The starting design is a 91-residue helical minibinder that has no reliably predicted position on its target, a HEAT repeat domain-containing protein from Actinokineospora. All structures here, and all verdicts on whether a change helps or harms binding, come from computation rather than measurement.

The binder's starting sequence: MSKEKIKKLLERKLKRLDKFIEKEGPEYSGAYKKIREELVKEKEEGSVKEAIELISSVVSKLDEKSIKFRILLHSLLSVYRLLAKFLKEEE

The target's sequence: MDDKSRAELLGIVRRGEVVSATDALLCIVLNEPDNRWVEQVVLECLEAGKTEAVRQLAVTCVGHIVRLHGELVDSRLRRKLDEYAKDPTYAGLVEAARDDIEVYERRGPF

Folding the sequences together gives this model.
């Protein structure tokens, strides 16, 4: 995506209106090839997302990152999943993200 | 990416939705049944496109109270979009 599209979508995510913010977050995750930036956006939503819906989607998006890119670069994403797993509101979504990680994560050079 | 890996992920997403409908969202069973009926068709480019359109239509009609169902449908939709891309490149 170009810089204008990234800035616009990130602004929508940060405003936090449930429907538009979740659609914008998905658009970023599914379409932006720079997975490091995508991971930063998802991590921000996990740490500071304004609504339960944005945080729930962010949990799911950790799995999408691994499905699309084969890895998680920032170790804080796994730690946030472990934190969210303790909350029944998110536990099922954490399991879904862990399924994606199990299926699609690439191992090292072997 | 292989077609078999995409199909396995689809099955896991559908299993999650089946469980959600049973335990948390039985009021959505009618909308989900329509989606499930489309999903039994052969996974050819045309039927995958129809599935994407159907799932997108269902998502667009959901309100804020149904956000977990919406999130699970978006997860399913993302896998269908991957399958569509794979089938187009296979030609």
């Amino acid at each position: 995506m170009d810089d204008k599209s990234r800035a616009e979508l990130l602004g929508i995510v940060r405003r936090g209106e449930v429907v538009s913010a979740t659609d914008a977050l998905l658009c970023i995750v599914l379409n932006e090839p720079d997975n490091r930036w995508v991971e930063q956006v998802v991590l921000e939503c996990l740490e500071a997302g304004k609504t339960e819906a944005v945080r729930q989607l962010a949990v799911t998006c950790v799995g999408h990152i691994v499905r699309l890119h084969g890895e998680l670069v920032d170790s804080r994403l796994r730690r946030k999943l472990d934190e969210y797993a303790k909350d029944p509101t998110y536990a099922g979504l954490v399991e879904a993200a862990r399924d994606d990680i199990e299926v699609y994560e690439r191992r090292g050079p072997f | 990416m292989s077609k078999e890996k995409i199909k396995k992920l689809l099955e896991r997403k559908l299993k999650r939705l089946d469980k959600f409908i049973e335990k948390e969202g039985p009021e959505y069973s009618g909308a989900y049944k329509k989606i499930r009926e489309e999903l039994v068709k052969e996974k050819e480019e045309g039927s995958v496109k129809e599935a994407i359109e159907l799932i997108s239509s269902v998502v667009s009609k959901l309100d804020e109270k149904s956000i977990k169902f919406r999130i699970l449908l978006h997860s399913l939709l993302s896998v269908y979009r991957l399958l569509a891309k794979f089938l187009k490149e296979e030609e």

What happens when the binder's first helix takes Lys8Glu and Leu9Tyr, at positions with no defined target contacts? Predicted binding is weaker, so the starting design remains the running best. This candidate also lacks a clear placement, leaving no contacts to explain the difference.

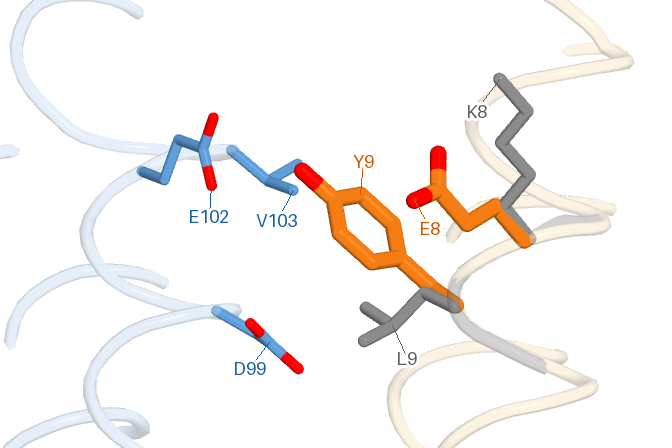
Leu9Tyr and Lys8Glu near target Asp99, Glu102 and Val103, with the old binder laid onto the new pose, old side chains gray, new ones orange and target residues blue. Only one of the repeated predictions is pictured each time, with dashes for its possible hydrogen bonds; the text follows the consensus of the predictions, so the two can differ.

What if Leu9Tyr comes instead with His74Lys and Ser78Glu in the fourth helix, where the old residues likewise have no defined partners? The modelled interaction gets much stronger, and all three substitutions enter the running best. The binder now sits in a definite place. Its Tyr9 lies against target Arg67, Asp100 and Tyr104, hydrogen bonding to Asp100. Its Lys74 forms a salt bridge with target Asp23 and rests on Leu26, while its Glu78 meets target Leu30. Matching charge and added packing plausibly anchor both helices, though no substitution can be credited alone.

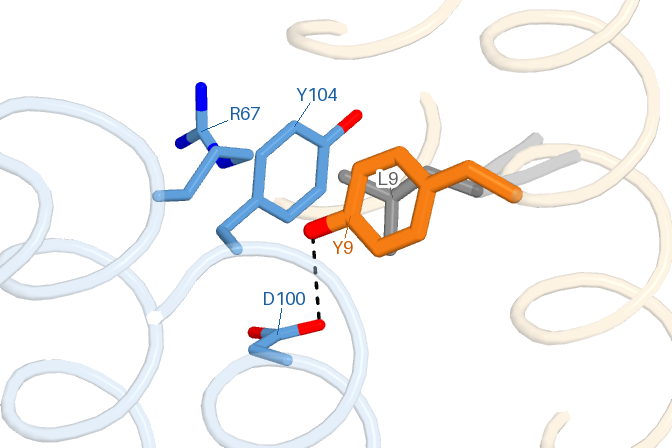
Leu9Tyr beside target Arg67, Asp100 and Tyr104.

Binder Met1 touches target Tyr104, binder Ile67 sits on target Val18 and Ala53, and binder Glu78 meets target Leu30. How do Met1Glu, Ile67Tyr and Glu78Asp fare together? They are heavily disfavored by the calculation, and the binder loses its defined position. Tyrosine may be too bulky for the small nonpolar patch that isoleucine covers, but the other substitutions could share the blame.

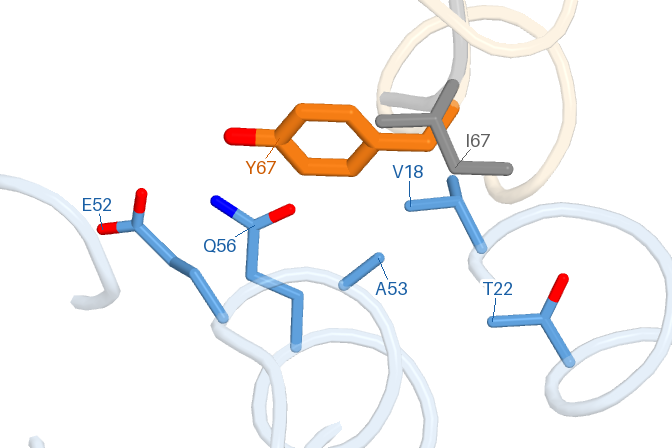
Ile67Tyr laid onto the earlier design's pose, near target Val18, Thr22, Glu52, Ala53 and Gln56.

What follows from Arg70Val and Leu72Met, when the arginine pairs with target Asp23 and the leucine contacts target Leu93? The candidate is predicted to bind far worse and cannot be placed reliably. Valine cannot make a salt bridge, which is a likely cause, although its effect is not separated from methionine's.

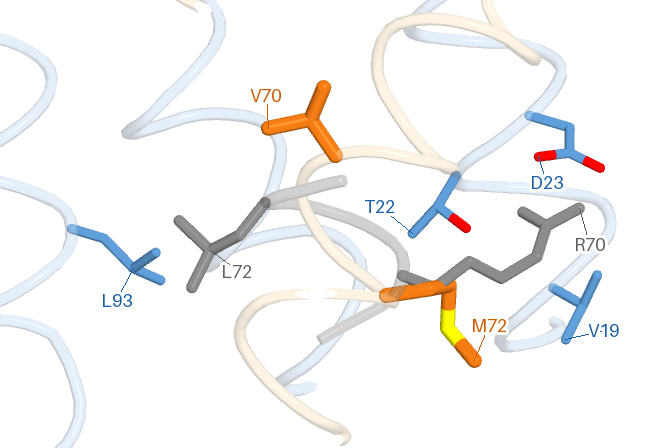
Arg70Val and Leu72Met laid onto the earlier design's pose, with target Val19, Thr22, Asp23 and Leu93.

Binder Val79 has no lasting contact with the target. What does Val79Trp do? The modelled interaction gets weaker. The tryptophan reaches target Tyr104, but binder Tyr9 loses both its contact with that ring and its hydrogen bond to target Asp100. The large side chain seems to gain its contact at a neighbor's expense.

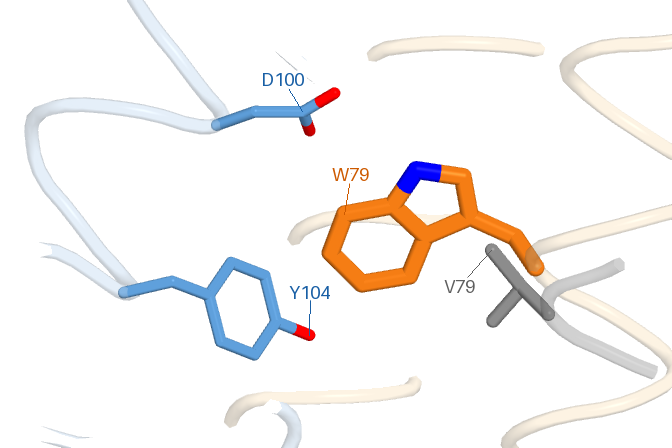
Val79Trp with target Asp100 and Tyr104.

Binder Arg16 lies along target Glu95 and forms a salt bridge with Asp99, while binder Arg70 and Glu78 engage target Asp23 and Leu30, respectively. What comes of Arg16Gln, Arg70Tyr and Glu78Asp? Predicted binding is much weaker, and no dependable arrangement emerges. Removing positive charges that face acidic target residues probably hurts, though the shorter acid at binder position 78 may contribute.

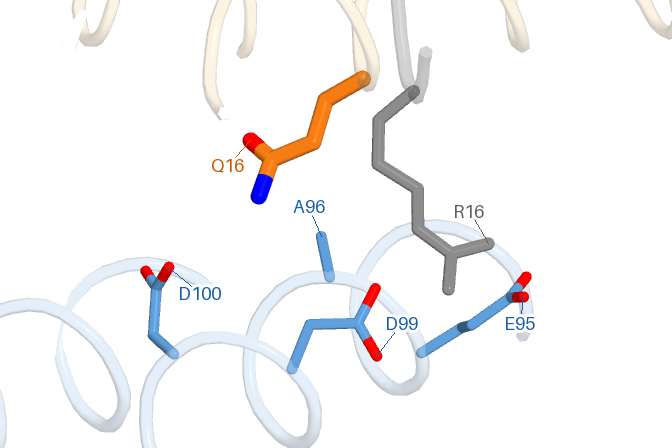
Arg16Gln near target Glu95, Ala96, Asp99 and Asp100.

How does Ile71Met fare alone, replacing a side chain nestled against target Gln56, Leu57 and Thr60? It is disfavored by the calculation. Methionine contacts target Thr22 instead, and the binder shifts. Binder Met1 and Tyr9 reach target Phe110, and binder Arg12 trades target Glu102 for Asp100, but Met1 leaves target Tyr104 and Tyr9 loses its hydrogen bond. The new contacts apparently do not make up for the old.

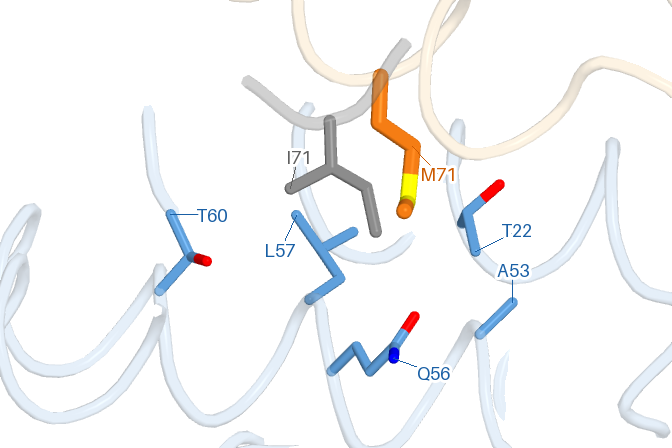
Ile71Met among target Thr22, Ala53, Gln56, Leu57 and Thr60.

Binder Lys68 hydrogen bonds to the backbone of target Thr89 and leans on Leu93. What is the effect of Lys68Ala? This candidate is predicted to bind worse. Alanine keeps no consistent contact, presumably because it has neither lysine's reach nor its hydrogen-bonding tip.

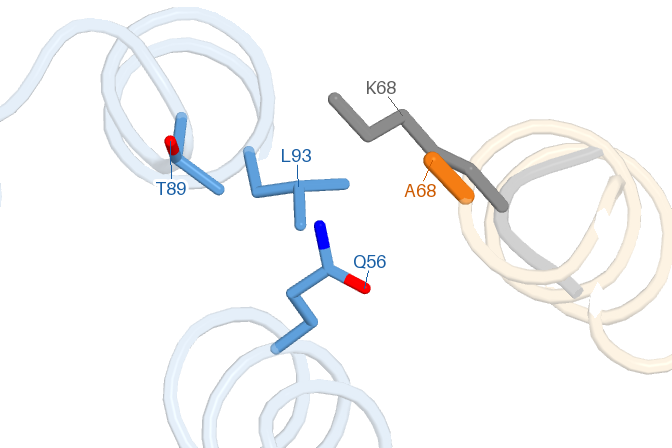
Lys68Ala with target Gln56, Thr89 and Leu93.

What about Tyr9His with Ile71Met, replacing the ring against target Arg67, Asp100 and Tyr104 and the isoleucine against target Gln56, Leu57 and Thr60? Predicted binding is weaker. Histidine hydrogen bonds to target Asp100 and Tyr104 and touches Val103 and Tyr104, while methionine meets target Ala53, Gln56 and Leu57. Binder Lys19 also gains a salt bridge to target Glu95. These reasonable contacts do not readily explain the result, though losing the contact with target Arg67 may matter.

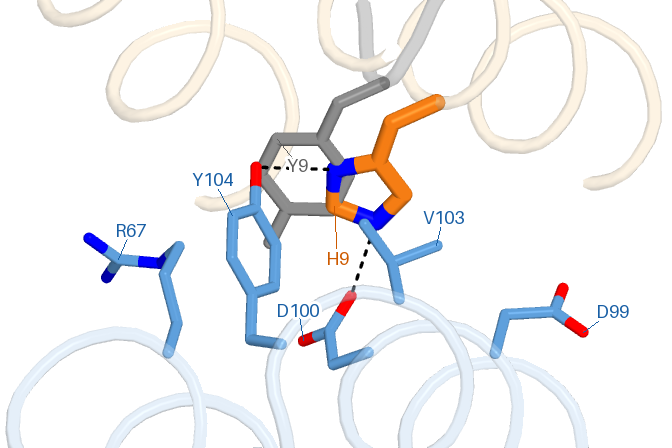
Tyr9His beside target Arg67, Asp99, Asp100, Val103 and Tyr104.

Binder Ser75 only grazes target His64, one helical turn from where binder Ile71 meets target Gln56, Leu57 and Thr60. What do Ile71Met and Ser75Ile do together? The pair is favored by the calculation and joins the running best. Binder Met71 contacts target Thr22 and Leu57, and binder Ile75 fits against target Leu26 and His64. Binder Ile67 gains target Val19, and binder Arg12 switches from target Glu102 to Asp100, although binder Met1 leaves target Tyr104 and binder Tyr9 gives up its hydrogen bond to target Asp100. Since Ile71Met alone is disfavored, the gain points to Ser75Ile, which probably buries surface that serine leaves uncovered.

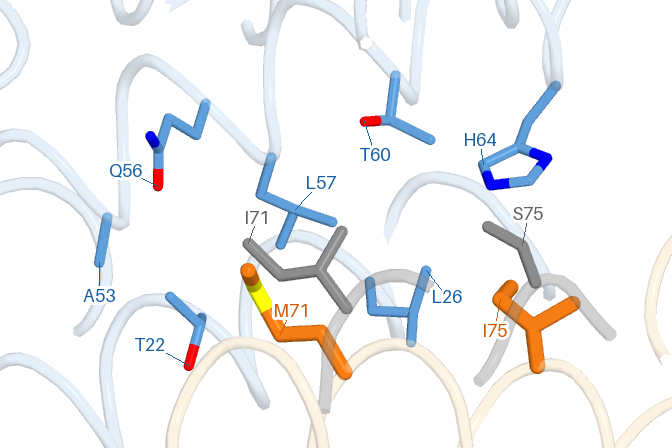
Ile71Met and Ser75Ile with target residues including Thr22, Leu26, Leu57 and His64.

Binder Lys68 now just brushes target Gln56, while binder Ile75 rests on target Leu26 and His64. How does a candidate with Lys68Ser and Ile75Tyr compare? The modelled interaction gets far weaker, and the binder has no settled position. Tyrosine may overfill a space that suits isoleucine, but shortening the lysine could also be costly.

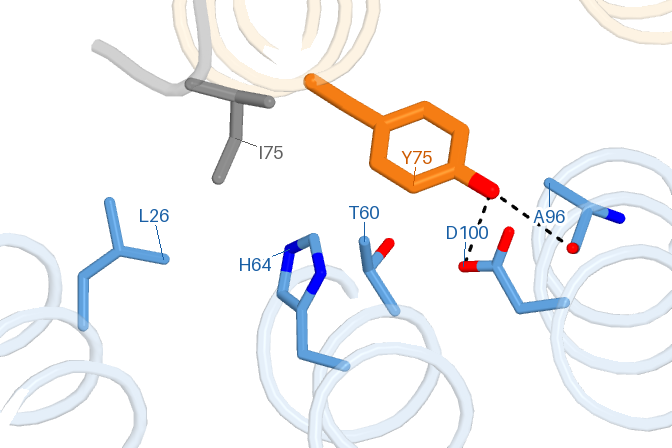
Ile75Tyr near target Leu26, Thr60, His64, Ala96 and Asp100.

Binder Arg16 touches target Ala96 and pairs with Asp99. Binder Lys5 skims target Tyr104, Arg107, Gly108 and Phe110, and binder Leu82 lightly meets that same phenylalanine. What results from Lys5Asn, Arg16Glu and Leu82Met? The candidate is predicted to bind much worse. The binder shifts, leaving its Asn5 without a steady partner and its Glu16 and Met82 in faint contact with target Ala96 and Arg67, respectively. Reversing a charge beside target Asp99 is a plausible cause, though it is not isolated here.

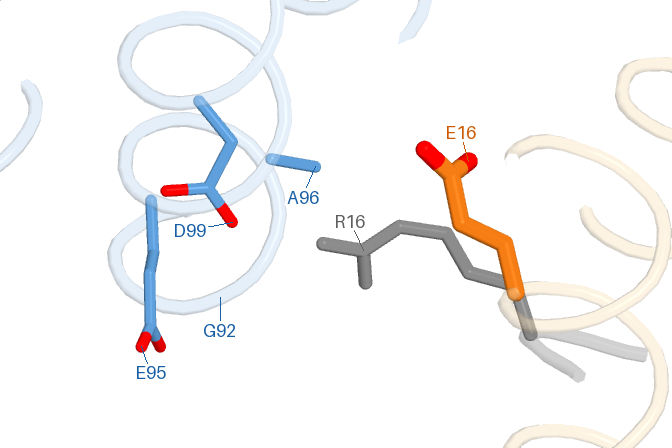
Arg16Glu with target Gly92, Glu95, Ala96 and Asp99.

Binder Tyr9 hydrogen bonds to target Arg67 and lies against it, Tyr104 and Phe110. Binder Glu64 touches target Val18 near the like-charged target Glu17, and binder Lys74 pairs with target Asp23 and contacts Leu26. What happens with Tyr9Glu, Glu64Ile and Lys74Ile? Predicted binding is far weaker, with no trustworthy placement. Any relief of repulsion at binder position 64 is probably outweighed by losing the aromatic ring and the salt bridge.

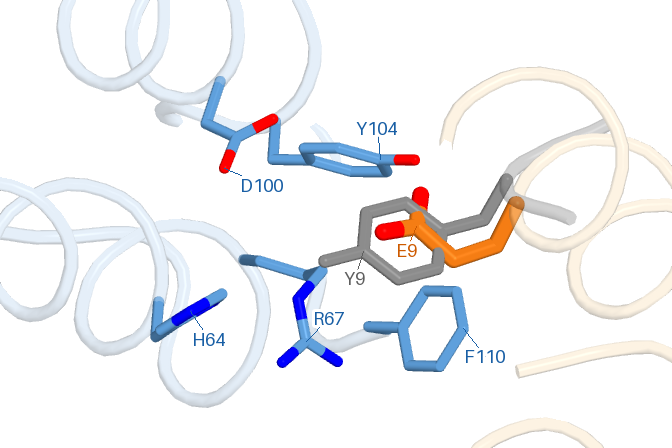
Tyr9Glu laid onto the earlier design's pose, with target His64, Arg67, Asp100, Tyr104 and Phe110.

What does Arg16Ala do by itself, given that the arginine touches target Ala96 and forms a salt bridge with Asp99? It is strongly disfavored by the calculation. Alanine makes no persistent contact, and with nothing else changed, the result suggests that a long, positive side chain matters at this acidic stretch of the target.

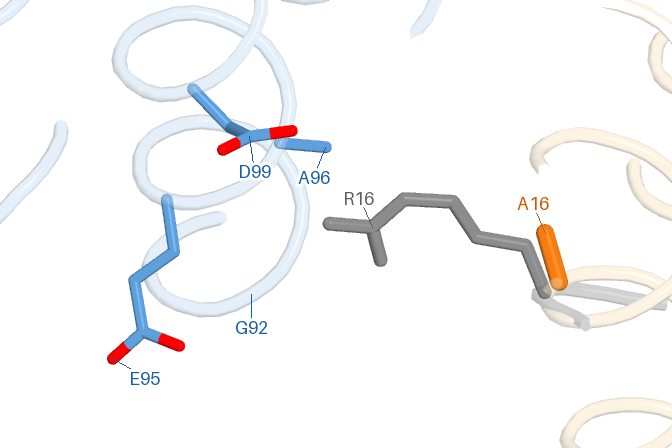
Arg16Ala near target Gly92, Glu95, Ala96 and Asp99.

Binder Met1 has no regular target partner in the running best. How does Met1Pro fare? The candidate is predicted to bind better and becomes the running best. Proline settles against target Phe110, while binder Tyr9 loses its hydrogen bond to target Arg67. A rigid proline ring often sits well on an aromatic face, which may account for the gain.

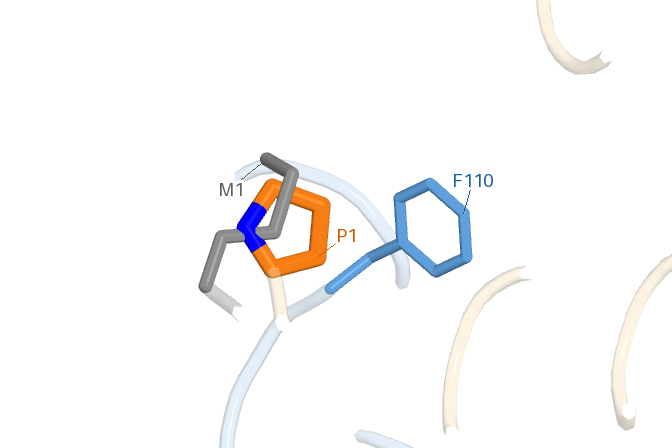
Met1Pro beside target Phe110.

Binder Lys23 has no steady partner, binder Val79 grazes target Arg67 and Phe110, and binder Leu82 rests on target Phe110. What is the effect of Lys23Glu, Val79Trp and Leu82Gln? The modelled interaction gets much weaker, and the binder's placement becomes uncertain. Tryptophan is already disfavored here in an earlier design, and polar glutamine may suit the target's phenylalanine poorly, but the contributions cannot be separated.

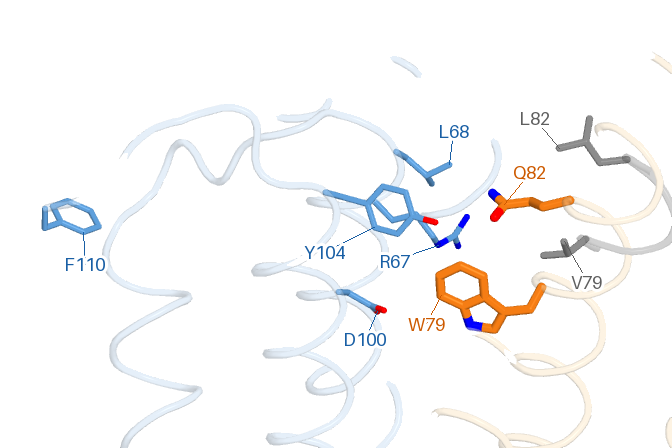
Val79Trp and Leu82Gln with target Arg67, Leu68, Asp100, Tyr104 and Phe110.

What about Lys68Tyr, where the lysine makes only glancing contact with target Gln56 and Thr89? Predicted binding is much weaker. Tyrosine reaches target Leu93, binder Ile6 gains target Phe110, and binder Tyr9 regains its hydrogen bond to target Arg67. However, binder Lys5 loses its hydrogen bond to the backbone of target Pro109. That loss may contribute, but the contacts do not explain so large a drop.

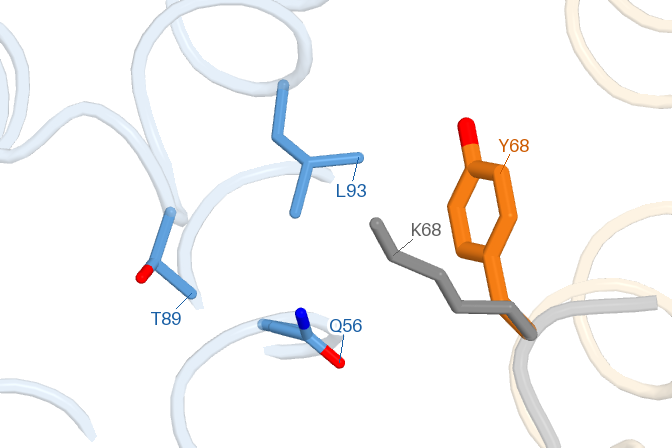
Lys68Tyr near target Gln56, Thr89 and Leu93.

Binder Ile6 only brushes target Phe110. What does Ile6Trp bring? This candidate is predicted to bind far worse. Tryptophan does lie against target Phe110, binder Tyr9 hydrogen bonds to target Arg67, and binder Lys74 adds packing against target Asp23. Yet binder Leu82 loses target Phe110, binder Glu78 loses its salt bridge to target Arg67, and binder Lys5 loses its hydrogen bond to the backbone of target Gly108. The bulky ring appears to disrupt more than it adds.

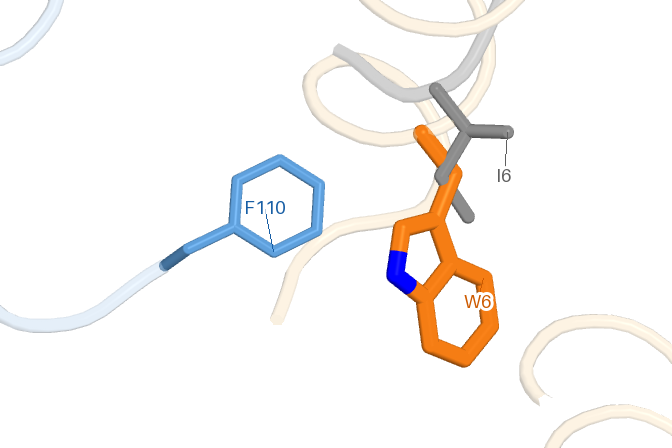
Ile6Trp beside target Phe110.

How does Tyr9Gln fare, replacing the ring that sits among target Arg67, Tyr104 and Phe110? It is heavily disfavored by the calculation, and the binder no longer has a well-defined position. Glutamine can form hydrogen bonds but lacks a broad aromatic face, suggesting that tyrosine's packing is what counts.

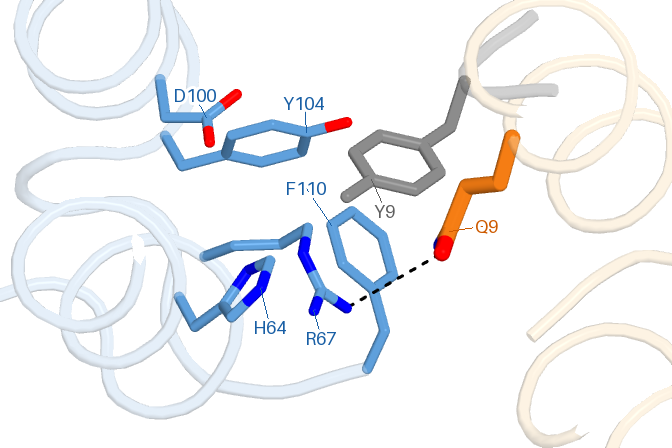
Tyr9Gln with target His64, Arg67, Asp100, Tyr104 and Phe110.

The best design overall carries Met1Pro, Leu9Tyr, Ile71Met, His74Lys, Ser75Ile and Ser78Glu. It is predicted to bind far better than the start, with a confidently modelled interface.

Its sequence: PSKEKIKKYLERKLKRLDKFIEKEGPEYSGAYKKIREELVKEKEEGSVKEAIELISSVVSKLDEKSIKFRMLLKILLEVYRLLAKFLKEEE

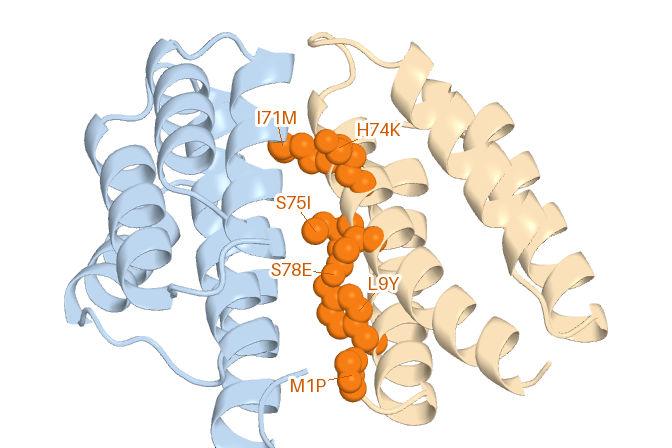
The whole final complex, with the target pale blue, the binder pale orange and side chains that differ from the start as orange spheres.

On the binder's first helix, the predictions favor tyrosine at position 9, set against target Arg67, Tyr104 and Phe110, along with long, positive side chains facing the target's acidic residues. Binder Arg12 and Lys13 pair with target Asp100. Binder Arg16 rests on target Ala96 in the final model and pairs with Asp99 in earlier ones. At the target's tail, binder Pro1 and Leu82 cover target Phe110, while binder Lys5 hydrogen bonds to the backbone of target Gly108 and Pro109.

On the fourth helix, the predictions favor medium-sized nonpolar side chains bordered by complementary charges. Binder Ile67 covers target Val18, Val19 and Ala53, binder Met71 meets target Thr22 and Leu57, and binder Ile75 ends up against target Leu30 and His64. The methionine is favored only in the company of Ile75. Binder Arg70 and Lys74 pair with target Asp23, and binder Glu78 with target Arg67, though the evidence for these charges comes from combined substitutions.

The predictions argue against replacing binder Tyr9 with a smaller polar residue, removing the positive charges that face target aspartates, or exchanging binder Lys68, modest as its contacts look. Candidates with large aromatic rings at binder positions 6, 68 and 79 are disfavored, as are those carrying them at 67 and 75 alongside other changes. On this target, an added contact seems worth little when the side chain making it displaces a well-placed neighbor.